An antibody that binds this site on the C_GCAxxG_C_C family protein from Thermodesulfobacteriota has to satisfy two kinds of chemistry at once. A short loop presents backbone groups that need hydrogen-bond partners once buried, while the neighboring helices mix nonpolar side chains with acidic and basic ones.

The target sequence was: MPVRSAVHSYTNERLNCAQSILKAFKERNDISSDEISAARKLGGGKADNGTCGALHSALRLLDDPEKKESVRKSFVEVAGSEQCREIRAQNLISCLQCVEVAARFLDKTDR

The starting antibody Fv was: VH: DVQLQESGPGLVKPSQSLSLTCSVTGYSISSGGLWNWIRQFPGNKLEWMGYISYNGKTKYNPSLKNRVSITRDTSKNQFFLKLNSVTAEDTARYYCTRVEQLKFYWGQGTLVTVSA VL: DIVMTQSQKFMSTSVGDRVSITCKASQNIILLLAWYQQKPGQSPKLLIYSASNRFTGVPDRFTGSGSGTDFTLTINNMKSEDLADYFCQQLLTIPTTFGAGTKLELK

Folding the sequences together gives this model.
Amino acid sequence: MPVRSAVHSYTNERLNCAQSILKAFKERNDISSDEISAARKLGGGKADNGTCGALHSALRLLDDPEKKESVRKSFVEVAGSEQCREIRAQNLISCLQCVEVAARFLDKTDR
Amino acid sequence: DVQLQESGPGLVKPSQSLSLTCSVTGYSISSGGLWNWIRQFPGNKLEWMGYISYNGKTKYNPSLKNRVSITRDTSKNQFFLKLNSVTAEDTARYYCTRVEQLKFYWGQGTLVTVSA
Amino acid sequence: DIVMTQSQKFMSTSVGDRVSITCKASQNIILLLAWYQQKPGQSPKLLIYSASNRFTGVPDRFTGSGSGTDFTLTINNMKSEDLADYFCQQLLTIPTTFGAGTKLELK
């Protein structure tokens, strides 16, 4: 259950939101341990243009541009923004909820 | 610790505007959050009316068809509801709320009656 | 808009009963659902957020379950102070929308 695994990793394994998504989809997407380790630097809004790390990893794991845009739109509808700074300031959803939502949208979307 | 209190006239005549104030204590409305108005009709139906965000951006329920505006005064830590052209169908208990991590925190509510 | 349907407007129950209140969403809302209790003259009180998480101070006899479109609030060992209206709310899209409510009454 990738969604449950992502939440577990964020809560219990000291992984950031970007790492938690990559680890949860490791087997589906053939993600290496090195890639998961490298995603440490994406936490705290350090992904491109301050993008939420959970969203960044979710988009990275999709191949189809239309699926990427669909997931981005759905995530922004729930989170209020794709930028970590704005998500935190609005406080509509928490960082953990960002991980859960991103994982759920990714899980229901074919590669 | 964060408290919301509604105030304003309890009686408004048809065709006039309804104006309410939400006074917030324990947290600055410009520091974060989304600050909402929700109303409850006789018969208990609930309707979200809109919000003003910590940075002043607004979103409104399309069902209110531009009759609604939400504004704020950050120096007083207050935000306001204005509803234009009211009718008896706008009679309701009006709540201001704060949403935090998908949890809504409600004020006490104030009854507004629209009657000639 | 996402329509939230609570098919039972009234439910008759007795103290000690297990009570289940249902809510159906017109489209998939994942787990983005809240449950509220409301007593006469009071504001809604949050019971459950994200479909199954109890809010602080809510007794453990209240449980939320379901995902997607079908959600249930269950009250185990119903108590007289649980007689109230119960509402669901979807938080997937704006406008956020509510069910019409279910009133618990004594038999």

Residues are numbered sequentially along each chain, with H: marking the heavy chain, L: the light chain and no prefix the target. All structures and changes in binding came from computation, not experiment.

In the starting model, H:G33, H:Q101 and H:L102 made backbone hydrogen bonds along the target from A89 to L92, flanked by H:L34, H:Y54 and H:V99. The light chain rested on the helices through L:I30, L:L31, L:L32 and L:T93. Each round edited the best design so far, called the parent.

Round 1 combined H:S53N/Y54R with L:L31S, and predicted affinity fell. In the parent, H:Y54 lay against A89 and Q90, L:L31 lay against R104, and H:S53 had no lasting contact. The variant could not be placed reliably on the target, so the cause remained open.

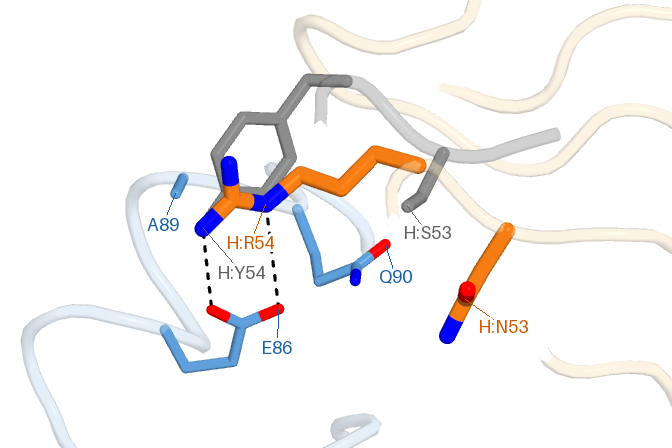
H:Y54R and H:S53N are shown near E86, A89 and Q90, with old side chains gray, new ones orange and target residues blue. Only one of the repeated predictions is pictured each time, with dashes for its possible hydrogen bonds; the text goes by what most predictions agree on, which may be fewer bonds.

In round 2, H:G32M/Y54R with L:I30T gave a far poorer predicted binder, whose position was uncertain. H:G32 had only grazed A89, whereas L:I30 had packed against R104 and F105. Threonine offers less nonpolar surface there, a plausible cost that could not be separated from the heavy-chain edits.

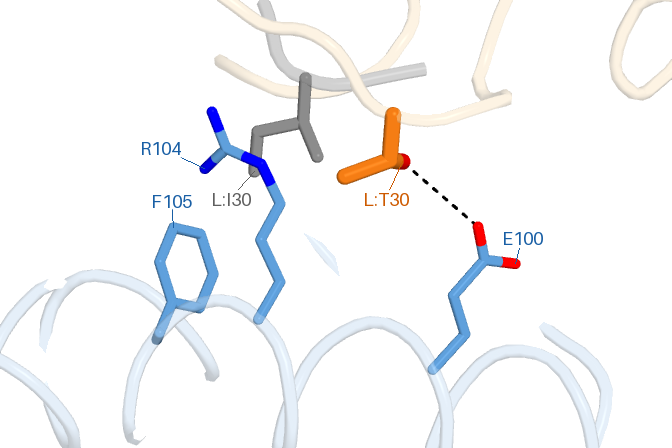
L:I30T is shown with E100, R104 and F105.

Round 3 tested L:I30V/L31S, which was computed to be unfavorable. Both edits shortened side chains that had covered R104, and the isoleucine had also reached F105. No dependable complex emerged, but lost packing was a reasonable inference.

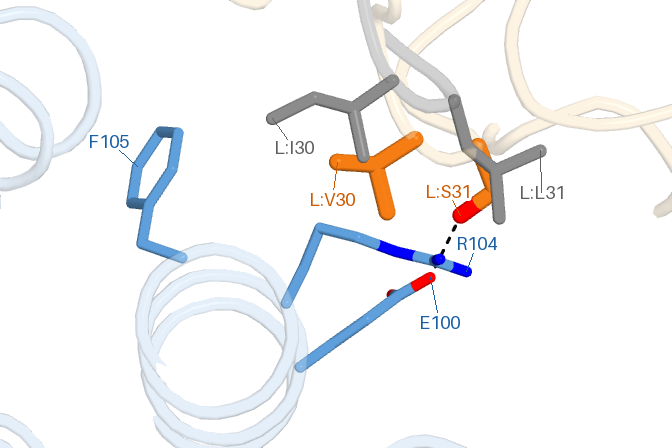
L:I30V/L31S is shown beside E100, R104 and F105.

Round 4 introduced H:L34F and L:L31F, and predicted binding was reduced. The heavy-chain leucine had fitted against Q90 and L92, the light-chain one against R104. Phenylalanine is also nonpolar, but larger and flat, so shape may have mattered at either site, although the model was too uncertain to show it.

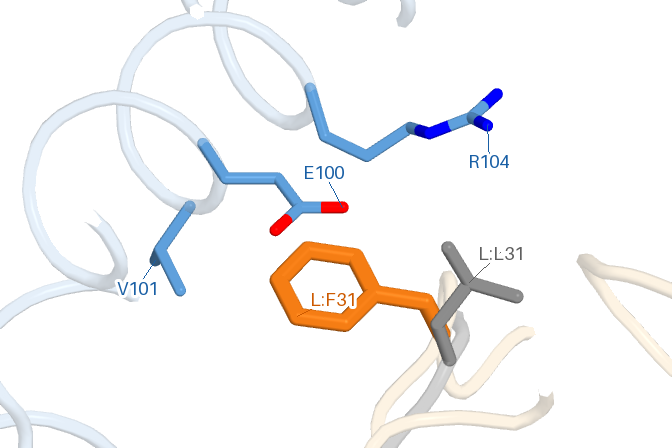
L:L31F is shown with E100, V101 and R104.

With H:Y54E/Q101S in round 5, predicted affinity fell sharply and no clear binding geometry remained. Besides its backbone bonds, H:Q101 had hydrogen-bonded to N91 and packed against S94, contacts that serine might be too short to keep. Glutamate also replaced the ring over A89 and Q90 with a charge that nearby E86 could repel.

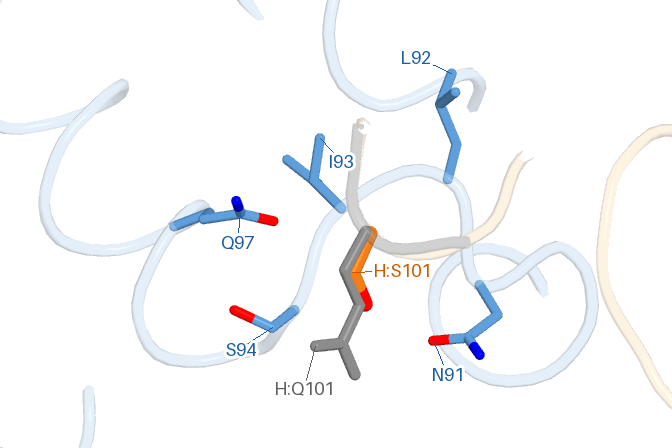
H:Q101S is overlaid on the parent's pose beside N91, L92, I93, S94 and Q97.

Round 6 made H:G33N/S53N/E100I, and predicted binding was improved. H:N33 kept the backbone bonds to A89 and Q90 and added a hydrogen bond to the Q90 backbone. H:N53 also bonded to Q90, while H:I100, like the glutamate before it, only brushed N91 and L92. Elsewhere, H:L102 traded packing on L92 for Q97, L:L31 reached E100, and the L:I94 backbone bonded to E77. Asparagine can both donate and accept hydrogen bonds, which probably suited Q90, though no edit was tested alone. This design became the parent.

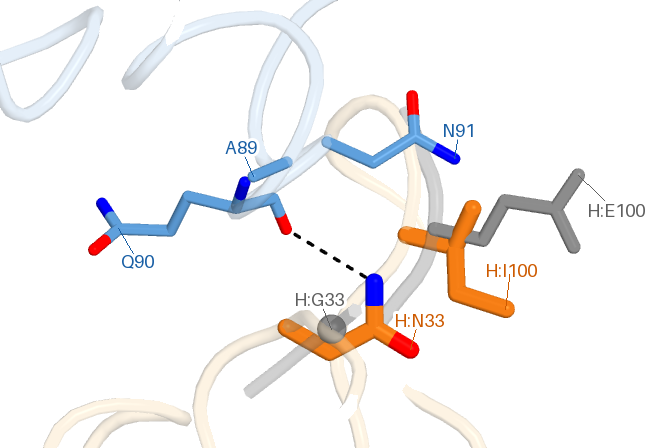
H:G33N and H:E100I are shown with A89, Q90 and N91.

Round 7, H:V99Y/L102S with L:L31S, was far inferior by the score. A bulky ring replaced the valine against L92, and serines replaced the leucines on Q97 and on E100 and R104. Crowding and lost packing were both possible, but no trustworthy structure distinguished them.

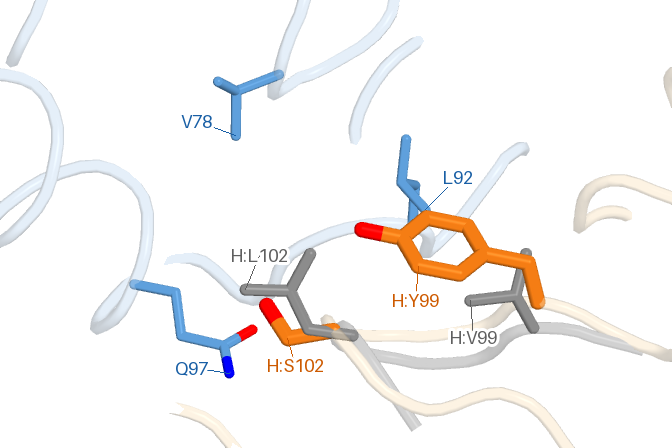
H:V99Y/L102S is overlaid on the parent's pose near V78, L92 and Q97.

In round 8, L:N28D/I30F/Y49I lowered predicted affinity. L:D28 turned a glancing contact with K108 into a salt bridge, and L:F30 reached K108 as well as R104 and F105. However, framework position L:49 lost its faint contact with Q97, and L:L31 left E100. Exposed salt bridges often gain little over contact with water, so the losses may have dominated.

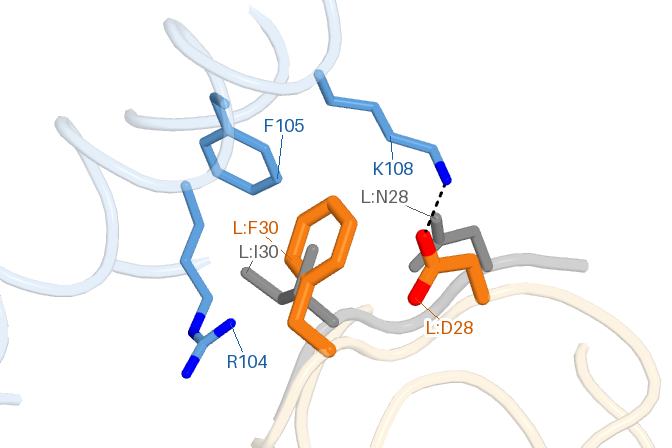
L:N28D/I30F is shown with R104, F105 and K108.

Round 9 tried H:G32R/Y54P/I100V, which was computed to be strongly unfavorable and yielded no reliable complex. H:G32 and H:I100 had made only marginal contacts, while H:Y54 had covered A89 and Q90. Removing glycine and adding proline both restrict the backbone, and may have distorted the loops facing Q90.

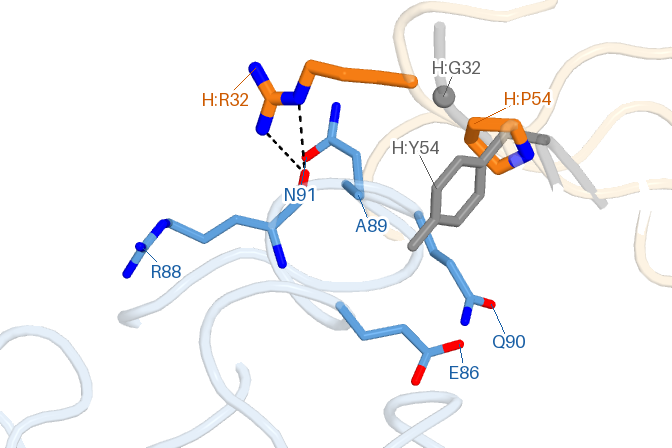
H:G32R/Y54P is shown near E86, R88, A89, Q90 and N91.

Round 10 paired H:V99I with L:N28L/L31E, and predicted binding was essentially unchanged. H:I99 still met L92, and L:L28 gave up a slight contact with K108. L:E31 no longer packed against E100, but stayed on R104 and formed a salt bridge with it. Charge pairing may thus have substituted for some nonpolar contact. The parent was retained.

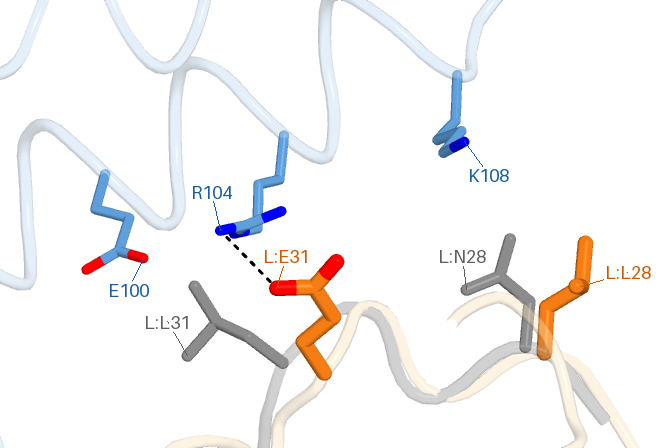
L:N28L/L31E is shown with E100, R104 and K108.

After H:N33D/L102I in round 11, predicted affinity dropped steeply, and the variant's placement was unresolved. Both original residues had bonded to the target backbone. Aspartate lacks the side-chain donor with which asparagine probably engaged Q90, and isoleucine branches closer to the main chain that paired with L92. Either edit could have been responsible.

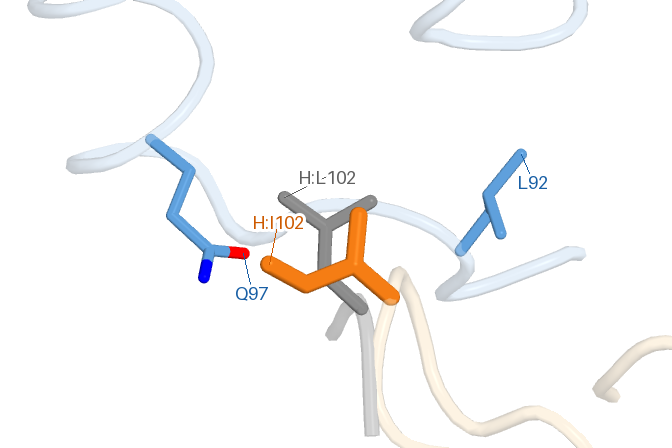
H:L102I is overlaid on the parent's pose beside L92 and Q97.

Round 12 joined H:N53Y to L:L32T/T93K and produced a much poorer predicted binder. The edits removed the amide bonded to Q90, shortened the side chain on V78 and replaced the threonine against E77. Lysine might have paired with E77, but no credible complex supported that idea or singled out a cause.

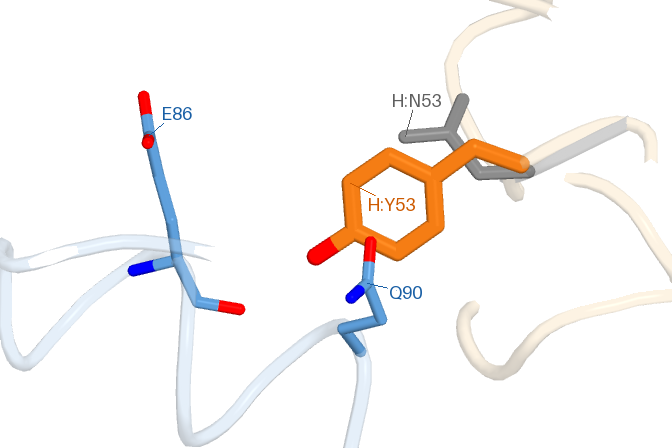
H:N53Y is overlaid on the parent's pose near E86 and Q90.

In round 13, H:L34T/N53H with L:I30Q greatly reduced predicted binding. Polar residues replaced the leucine on Q90 and L92 and the isoleucine on R104 and F105, while histidine replaced a hydrogen-bond partner of Q90. Weaker nonpolar packing was a likely contributor, though the new contacts could not be established.

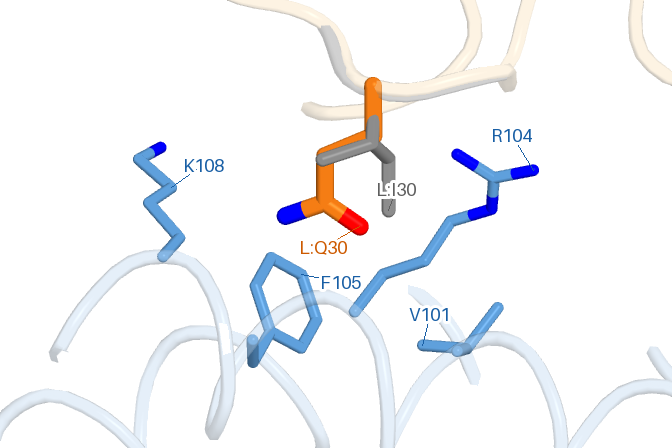
L:I30Q is overlaid on the parent's pose with V101, R104, F105 and K108.

Round 14 installed L:L31Y/L32Y/T93Y, which was about equal to the parent by the score. L:Y31 and L:Y32 both hydrogen-bonded to E100, giving up R104 and V78 respectively, and L:Y93 met F105 instead of E77. Meanwhile L:L92 took over V78, L:I30 left F105, and the heavy chain lost contacts with Q97. Gains and losses apparently balanced, and the edits were not kept.

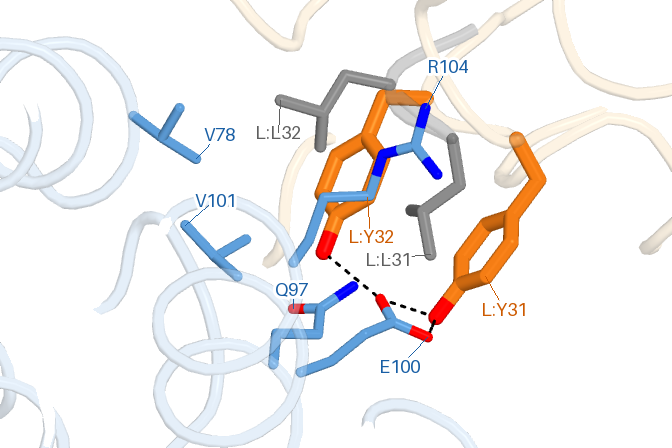
L:L31Y/L32Y is shown with V78, Q97, E100, V101 and R104.

Round 15 combined H:Y54R with L:T96L, and predicted affinity rose. Arginine preserved the packing against A89 and Q90 and added a salt bridge to E86, as suits a long side chain with a charged tip. H:N55 also bonded to E86, L:T93 bonded to E77, and L:I30 reached K108. In exchange, H:N33 lost its bond to A89, H:N53 its bond to Q90, and H:L34 its packing on Q90.

Position L:96 made no steady target contact before or after, so arginine was the likelier contributor, although an indirect effect of leucine remained possible. H:Y54R had also appeared in the unfavorable rounds 1 and 2, where the accompanying edits or the earlier parent may have masked its value. Both edits passed into the new parent.

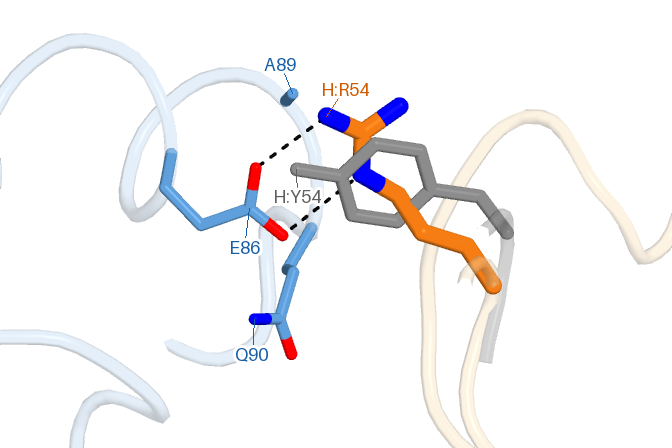
H:Y54R is shown with E86, A89 and Q90.

Round 16 tested H:K59R with L:L31S/I94Y, and predicted binding was reduced. H:R59 gained a salt bridge to E77, but L:Y94 lost the backbone bond to that residue. L:S31 hydrogen-bonded to E100 in place of packing against E100 and R104. Contacts with Q97 and F105 were also lost, while others formed at L92 and R104. The new interactions apparently did not repay the losses, and the parent stood.

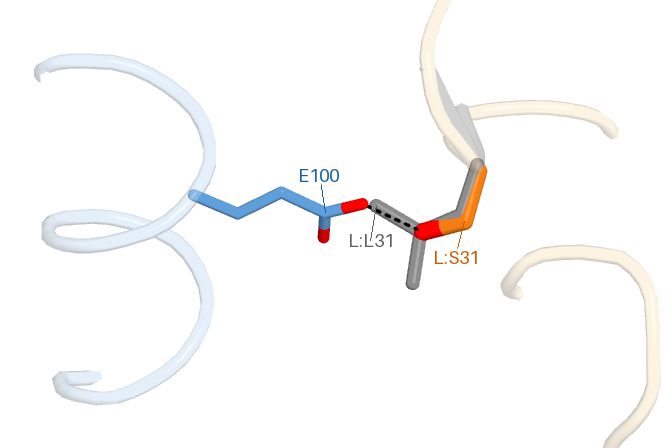
L:L31S is shown beside E100, with the parent overlaid on the variant's pose.

The best design was that of round 15, which carried H:G33N/S53N/Y54R/E100I and L:T96L. It was a far better predicted binder than the start, with a confidently modelled interface.

Its sequence was: VH: DVQLQESGPGLVKPSQSLSLTCSVTGYSISSGNLWNWIRQFPGNKLEWMGYINRNGKTKYNPSLKNRVSITRDTSKNQFFLKLNSVTAEDTARYYCTRVIQLKFYWGQGTLVTVSA VL: DIVMTQSQKFMSTSVGDRVSITCKASQNIILLLAWYQQKPGQSPKLLIYSASNRFTGVPDRFTGSGSGTDFTLTINNMKSEDLADYFCQQLLTIPLTFGAGTKLELK

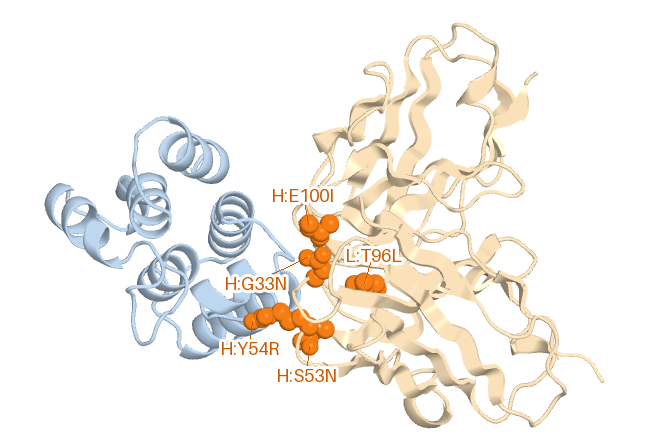
The final complex is shown with the target pale blue, the binder pale orange and side chains that differ from the start as orange spheres.

Overall, the predictions favored a heavy chain that hydrogen-bonded to the target backbone from Q90 to L92 through H:N33, H:Q101 and H:L102, with H:L34 packed against L92. Beside this core, they favored arginine at H:54 and asparagine at H:55 facing E86. On the helices, the preferred arrangement placed aliphatic L:I30 against R104, F105 and K108, L:L31 against E100 and R104, and L:L32 against V78, while L:T93 and the L:I94 backbone bonded to E77.

Because edits always came in groups, the things to avoid were inferences. Position L:31 accepted glutamate or tyrosine in neutral combinations, but every design with serine there was a poorer predicted binder. So was every design that replaced H:G32, H:L34, H:Q101, H:L102 or L:I30, exchanged H:N53 for a ring, or put an acid at H:33 or H:54. An added salt bridge was not enough by itself, and the predictions favored new polar contacts where the edited residue also kept its existing hold on the target.